# Minibinder design against the outer membrane lipoprotein Blc

The target was the outer membrane lipoprotein Blc from Pseudomonadota.

Target sequence: MNKLLVATALFAACLGAPSWAQQVSTVVSVDLARYTGKWYEIARFPNRFQDDCIANVTAQYDKRSDGDIDVTNRCLQAGGKIDEAVGRARVDDTGTNAKLKVRFVPDWLSWIPYVWADYWIIDLDPAYTLAAVAGPTRDYLWILSRTPSVPEASYEELVNRVTAQGFDTAKLVKTRQDNAGK

Starting binder: RSRSYNRYRDRLERILRELRRNGRDGRLAAALEEKLANPFSDSEYRFALEAVRAYLRREARRR

Predicted starting complex, target first:
């Protein structure tokens, strides 16, 4: 493949299916009933939505009767202030339940057309205790846990798997969790 | 409102004043008028501001 085009398409001289060209892969299946509940953020890529969060980032997922998921994100901000964002997640691919969309439009603006953000579960252990969530562009990444702290070996193994999917995991910033030990 | 100042709320209030002034987007103006009387979290104001700005940008392009 690469030899055929070396002289003509130097950008494509890289071996076929280079890591930057591959689609992000999700886990093959998620039981959303088991995925609901509370998750602690262990690390994230910095992003504009969380610039004011200094610690104790959590996500709560609760299944709705209409099949969507209520999302409640909380964090600690400067001055001891607790911030809360309420949103909605919707399954985009019922074959896997691993590709969702999330929207944080408040109910009183729900009539405004709004672009959903991708929420892809790209790694999840069989016990549903440690997860990696991202989007298709690799610009967003969250490491989530049922506990506010994670053994370093377990964290590093997860990060290595995510790095192998082409994520620049050097960008990960550990999230401070004041209640580590529950 | 001095101790409860929020930069995103302040920006939404400026948008409401402009909508009142130009008479545009009456549904949005009515929603802002009603809801900004009550406090929200910083993230709720932030997401509301983003939605309002995206909506107004799209409406401006349709003009």
């Amino acid at each position: 493949m690469n030899k055929l085009l070396v002289a003509t398409a130097l950008f494509a001289a890289c071996l076929g299916a280079p890591s930057w060209a591959q689609q992000v892969s999700t886990v093959v299946s998620v039981d959303l009933a088991r995925y609901t509940g509370k998750w602690y953020e262990i690390a994230r890529f910095p992003n504009r939505f969380q610039d004011d969060c200094i610690a104790n980032v959590t996500a709560q997922y609760d299944k709705r009767s209409d099949g969507d998921i209520d999302v409640t994100n909380r964090c600690l901000q400067a001055g001891g202030k607790i911030d809360e964002a309420v949103g909605r997640a919707r399954v985009d691919d019922t074959g896997t339940n691993a590709k969702l969309k999330v929207r944080f439009v408040p109910d009183w603006l729900s009539w405004i057309p709004y672009v959903w953000a991708d929420y892809w579960i790209i790694d999840l252990d069989p016990a549903y205790t440690l997860a990696a969530v991202a989007g298709p562009t690799r610009d967003y990444l969250w490491i989530l846990s049922r506990t506010p702290s994670v053994p370093e070996a377990s964290y590093e193994e997860l990060v290595n798997r995510v790095t192998a999917q082409g994520f620049d995991t050097a960008k990960l910033v550990k999230t401070r969790q004041d209640n580590a030990g529950k | 409102r001095s101790r409860s100042y929020n930069r995103y709320r302040d920006r939404l209030e400026r948008i409401l004043r402009e909508l009142r002034r130009n008479g545009r987007d009456g549904r949005l103006a009515a929603a802002l008028e009603e809801k900004l009387a009550n406090p929200f979290s910083d993230s709720e104001y932030r997401f509301a501001l983003e939605a309002v700005r995206a909506y107004l940008r799209r409406e401006a392009r349709r003009r």

All structures and all changes in binding described here came from prediction, and none was measured.

## Binder helices 2 and 3 along the target's loops and strands

Candidate 1 introduced K35G/E44M/R46V into the starting binder, and predicted affinity rose. On helix 3, E44 had lacked a stable partner, whereas M44 lay against target A85, V105 and P106, a nonpolar patch suited to methionine. V46 gave up the arginine's salt bridge to target D52 and its hydrogen bonds to the R48 and F49 backbone, resting against those two residues instead. On helix 2, G35 kept little of the lysine's contact with target W108. No swap could be credited alone, and all three were carried forward in the template, the best design so far.

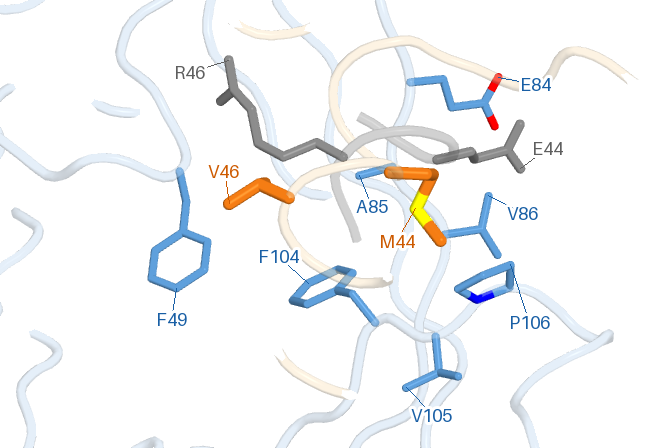
Binder swaps E44M and R46V near target F49, A85, V105 and P106, with old side chains in gray, new ones in orange and target residues in blue. Here and below, any dashes link polar atoms that lie close in one sampled model; the text counts only contacts that most of the models share.

Candidate 2, R17E/G35K, was disfavored by the calculation. Position 17 on helix 1 made no lasting target contact with either side chain. The restored K35 again leaned on target W108, but binder S2 and S4 lost hydrogen bonds to target D52, and binder F40 left target P106. Regaining the lysine's contact was evidently not enough, although the charge reversal at 17 could also have carried a cost. The template was kept.

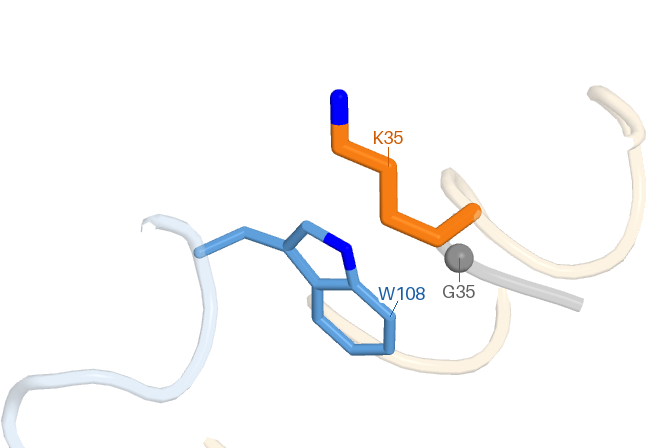
Binder swap G35K beside target W108.

Candidate 3 carried M44L alone and left predicted affinity about level. Leucine kept the contact with target A85 and exchanged V105 and P106 for F104. The patch seemed to accept either nonpolar side chain, and M44 stayed in the template.

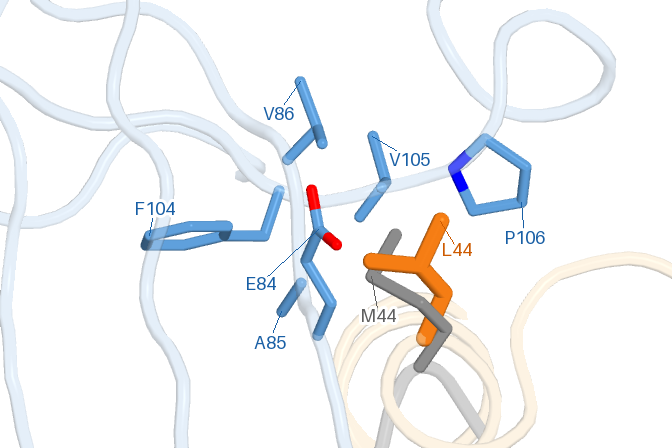
Binder swap M44L among target A85, F104, V105 and P106.

With Y8E/D42E, candidate 4, predicted affinity fell. Y8 on helix 1 had only grazed target R48, and E8 found no regular partner. On helix 3, E42 preserved the salt bridge to target K81 but lost the backbone hydrogen bond to target D83. The longer side chain may have shifted the helix against this strand, though the lost tyrosine could also have mattered. Neither swap was retained.

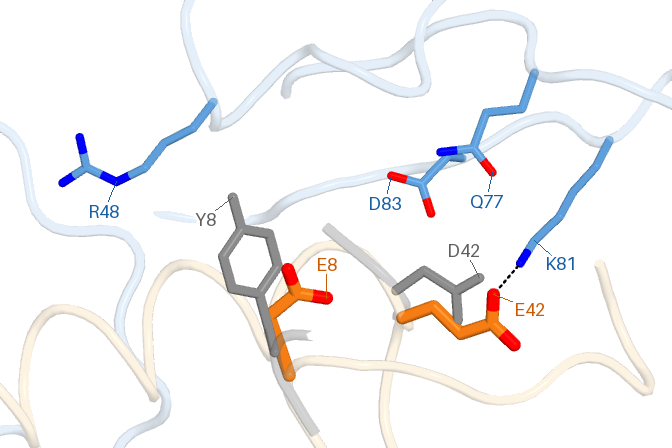
Binder swaps D42E and Y8E with target R48, Q77, K81 and D83.

Candidate 5, L28Y, was computed to be strongly unfavorable. L28 on helix 2 had sat against target W111, and the variant could not be placed reliably on the target, so its contacts were unknown. A plausible reading was that the larger, more rigid tyrosine did not fit the leucine's space. The template kept L28.

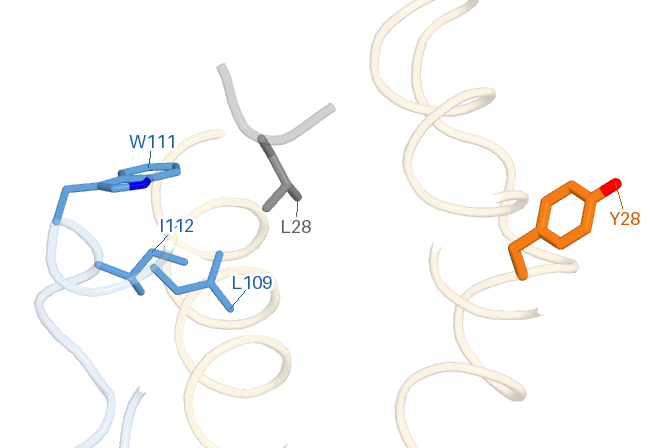
Binder swap L28Y, overlaid on the template's pose, near target L109, W111 and I112.

## Helix 3 and the target loops around R48 and W108

The calculation favored candidate 6, V46R/R58I. Where valine had rested on target R48 and F49, R46 hydrogen-bonded to the R48 backbone and formed a salt bridge with target D51. Farther along helix 3, I58 lost the arginine's hydrogen bond to target Y114 but still lay against that residue, a reasonable setting for a nonpolar side chain. Arginine at 46 had now been removed in one favored candidate and restored in another, so its own contribution was unresolved. Both swaps entered the template.

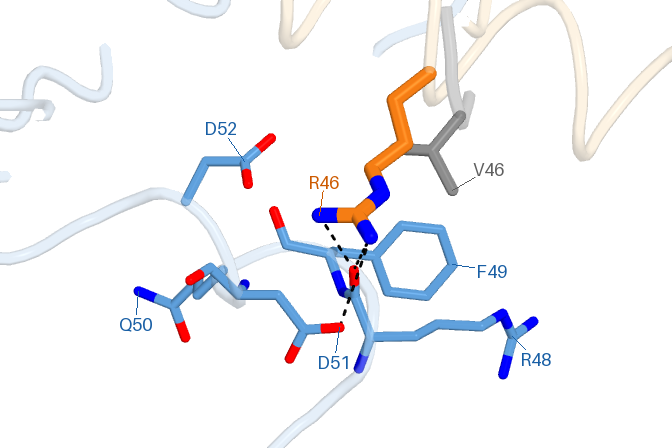
Binder swap V46R beside target R48, F49, D51 and D52.

Predicted affinity rose with candidate 7, the single swap A48M. The alanine on helix 3 had reached only target P106, while methionine extended across P106, W108 and L109. Binder A31 lost its contact with W108, but the long, flexible side chain probably more than compensated by covering this hydrophobic loop. Here the gain belonged to one swap, and M48 was carried forward.

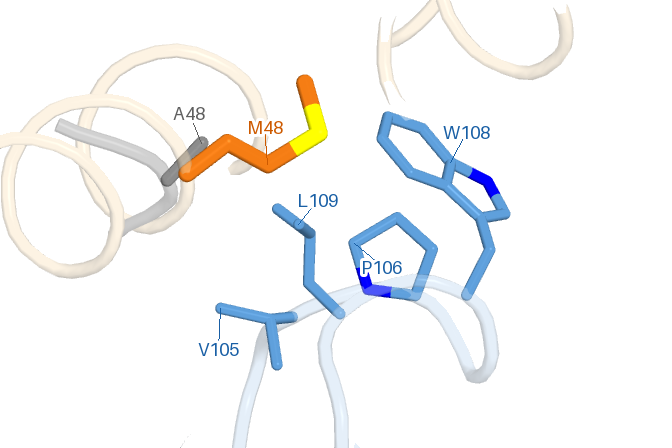
Binder swap A48M against target P106, W108 and L109.

Candidate 8 combined M44E/M48A, and predicted affinity fell sharply. M44 had covered target A85, V86, F104 and P106, whereas E44 merely brushed P106. A48 still met target P106 and W108 but no longer reached L109. Undoing A48M likely explained part of the drop, and removing both methionines together may have left too little nonpolar surface against this loop. The share due to E44 was not isolated, and the template stood.

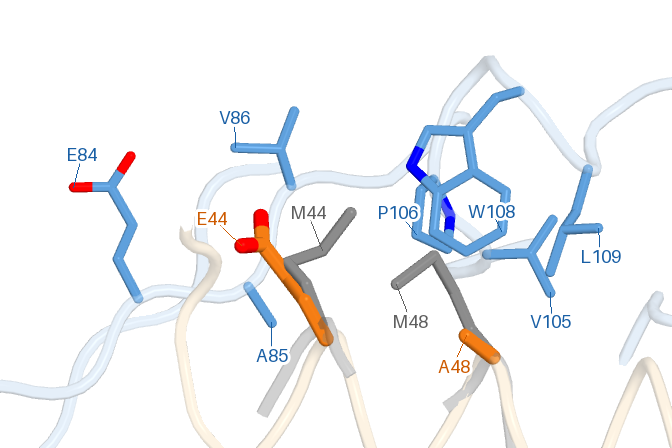
Binder swaps M44E and M48A with target A85, V86, P106, W108 and L109.

Candidate 9, L36V/A54G, was heavily disfavored by the calculation. On helix 2, V36 lost the leucine's faint contact with target W108, and on helix 3, G54 lost the alanine's contact with target Y114. Binder L32 also left W108, and binder R46 lost a salt bridge to target D52. The direct losses looked modest for so large an effect. Glycine and valine both suit helices less well than the residues they replaced, so a less stable fold may have contributed. Both swaps were dropped.

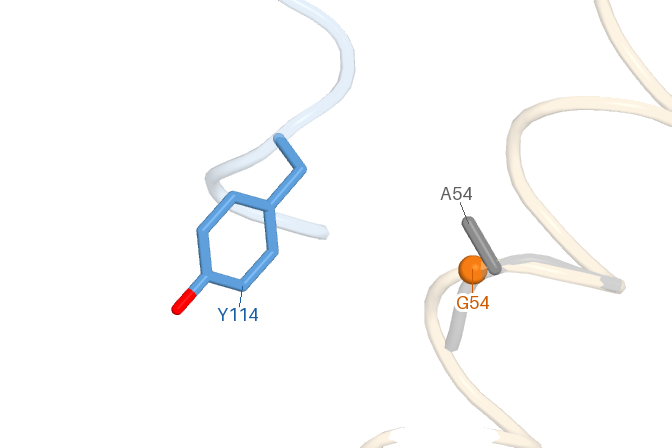
Binder swap A54G next to target Y114.

## The binder loop and helix 3 beside the D83 strand

For candidate 10, F40M/S43Q/E50W/I58W, predicted affinity fell steeply. In the binder loop, M40 held target P106 but lost the phenylalanine's contact with W108. Q43 kept the serine's hydrogen bonds to target D83 and added packing against D83 and A85. W50 lay on target R48 and F49 without the glutamate's salt bridge to R48, and W58 scarcely reached target Y114, which isoleucine had contacted. Larger side chains thus did not ensure a better fit, but the cost could not be assigned to one swap. The template was unchanged.

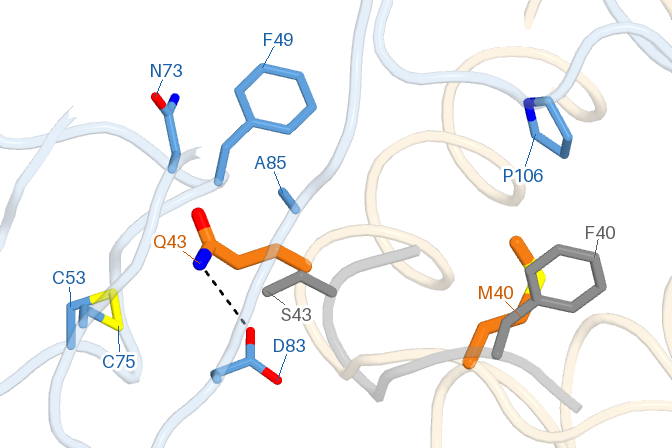
Binder swaps S43Q and F40M near target D83, A85 and P106.

Candidate 11, S41A/F47M, was computed to be highly unfavorable. It yielded no trustworthy bound structure, leaving only the old contacts to interpret. S41 in the binder loop had hydrogen-bonded to the backbone of target E84, and F47 on helix 3 had nestled against target F49 and F104. Alanine lacks the hydroxyl and methionine the aromatic ring, so either swap could have removed an anchor. Neither was kept.

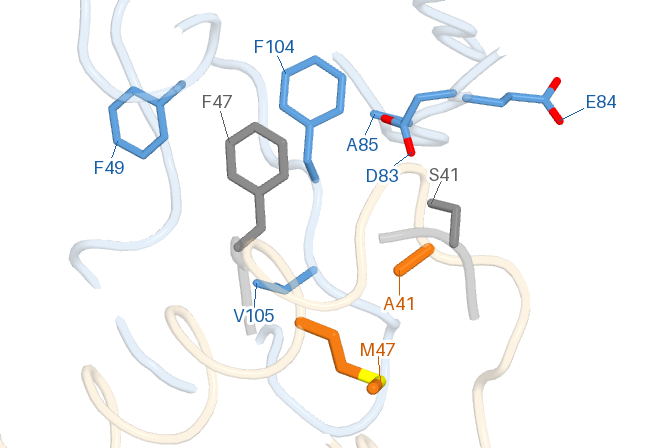
Binder swaps F47M and S41A, overlaid on the template's pose, with target F49, E84 and F104.

S43E alone, candidate 12, lowered predicted affinity. S43 had hydrogen-bonded to target D83 through both side chain and backbone. Glutamate lost those bonds and put a negative charge beside the aspartate, while binder S41 lost its bond to target E84 and binder M44 left target A85. Repulsion and extra length probably disturbed the fit along the strand. S43 remained.

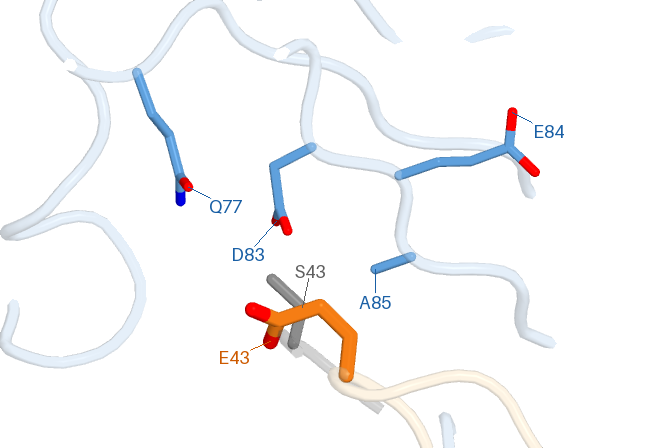
Binder swap S43E beside target Q77, D83, E84 and A85.

Candidate 13, D42N/M44E/E50I/A54N, was computed to be favorable. D42 had paired with target K81 but also sat near the like charge of target D83. Neutral N42 instead hydrogen-bonded to target D52 and Q77 and made a backbone hydrogen bond to D83, plausibly a better match for this acidic area. E44 gave up much of the methionine's packing but kept target A85 and hydrogen-bonded to the V86 backbone. That contrasted with candidate 8 and suggested that glutamate's fit depended on its neighbors, perhaps including M48.

I50 traded the salt bridge with target R48 for packing against R48 and F49, and N54 only skimmed target P113 and Y114, where alanine had rested on Y114. Elsewhere, binder S43 gained a hydrogen bond to target Q77. All four swaps joined the template, with their separate contributions unknown.

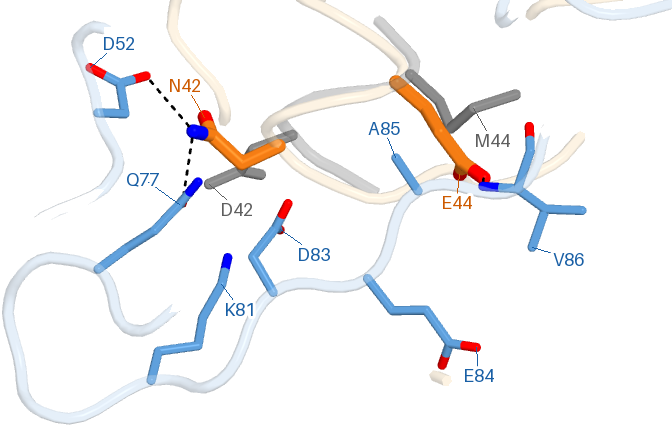
Binder swaps M44E and D42N with target D52, Q77, K81, D83, A85 and V86.

## The target loops around D52 and L109

Candidate 14, R7N/R27K/R46Q, was computed to be roughly neutral. N7 on helix 1 lost the salt bridge to target D52, while K27 on helix 2 lay against target W111 as arginine had. Q46 lost the salt bridge to target D51, kept the hydrogen bond to the R48 backbone and added contact with F49. These salt bridges therefore appeared dispensable, at least in this combination. The template was not replaced.

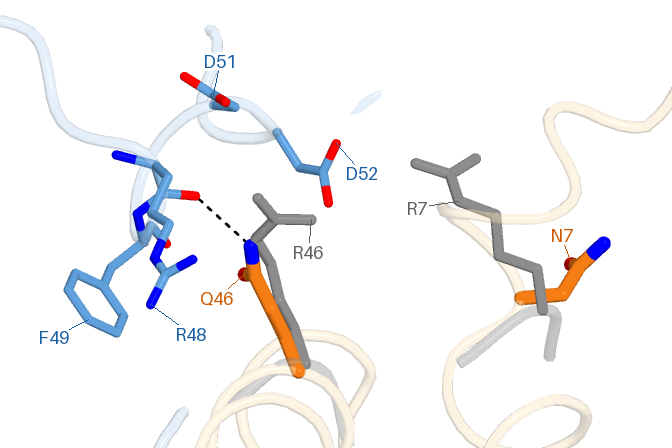
Binder swaps R46Q and R7N near target R48, F49, D51 and D52.

The calculation strongly disfavored candidate 15, A31V/M48Y/V52F. In the template, A31 had lightly touched target W108, L109 and W111, M48 had spanned target P106, W108 and L109, and V52 had met L109. No dependable binding arrangement emerged for the variant. All three swaps added bulk against the same loop, so crowding was a likely cause, and none was adopted.

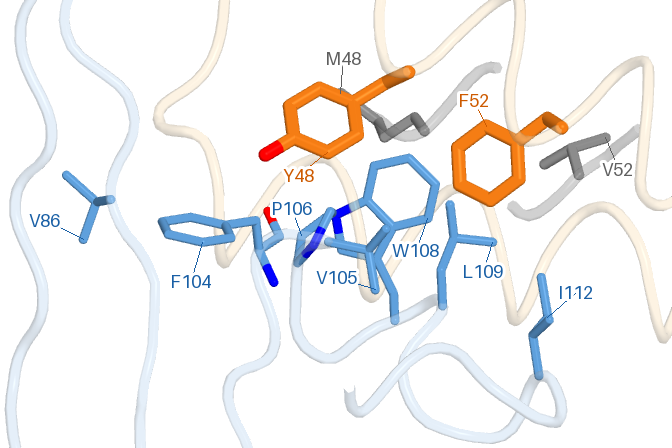
Binder swaps M48Y and V52F, overlaid on the template's pose, near target P106, W108, L109 and I112.

## The whole interface

Candidate 13 was the best design overall, with a confidently modelled interface and predicted affinity far above that of the starting binder. Its net swaps were K35G/D42N/A48M/E50I/A54N/R58I, since positions 44 and 46 had returned to their original residues.

Final binder: RSRSYNRYRDRLERILRELRRNGRDGRLAAALEEGLANPFSNSEYRFMLIAVRNYLRIEARRR

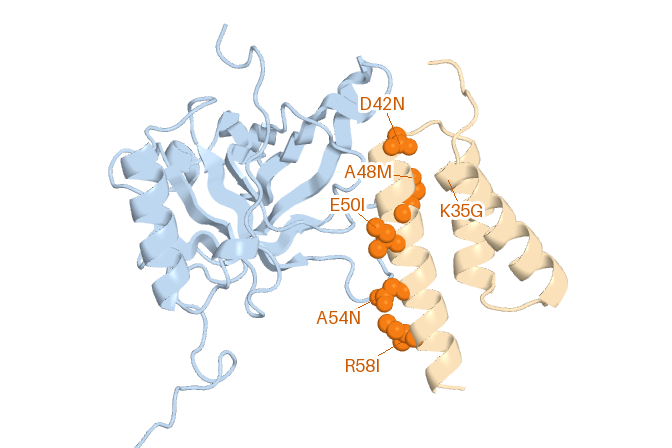
The final complex, with the target in pale blue, the binder in pale orange and side chains that differ from the start as orange spheres.

The predictions favored a binder that covered the target's P106 to Y114 loop with well-fitted, largely nonpolar side chains. The clearest cases were methionine at binder position 48 and leucine at 28, with binder F40, V52, Y55 and I58 extending that surface and F47 meeting target F49 and F104. Along the target's D83 strand, they favored small, neutral hydrogen-bonding residues: serine at 43 and, on evidence from combined swaps, serine at 41 and asparagine at 42. Binder positions 44 and 46 accepted several chemistries, depending on context, and several salt bridges could be given up.

The predictions argued against glutamate at 43 beside target D83 and tyrosine at 28. From combined swaps, they also argued against added bulk at 31, 48 and 52, helix-weakening residues at 36 and 54, and removing the large nonpolar side chains at 44 and 48 together.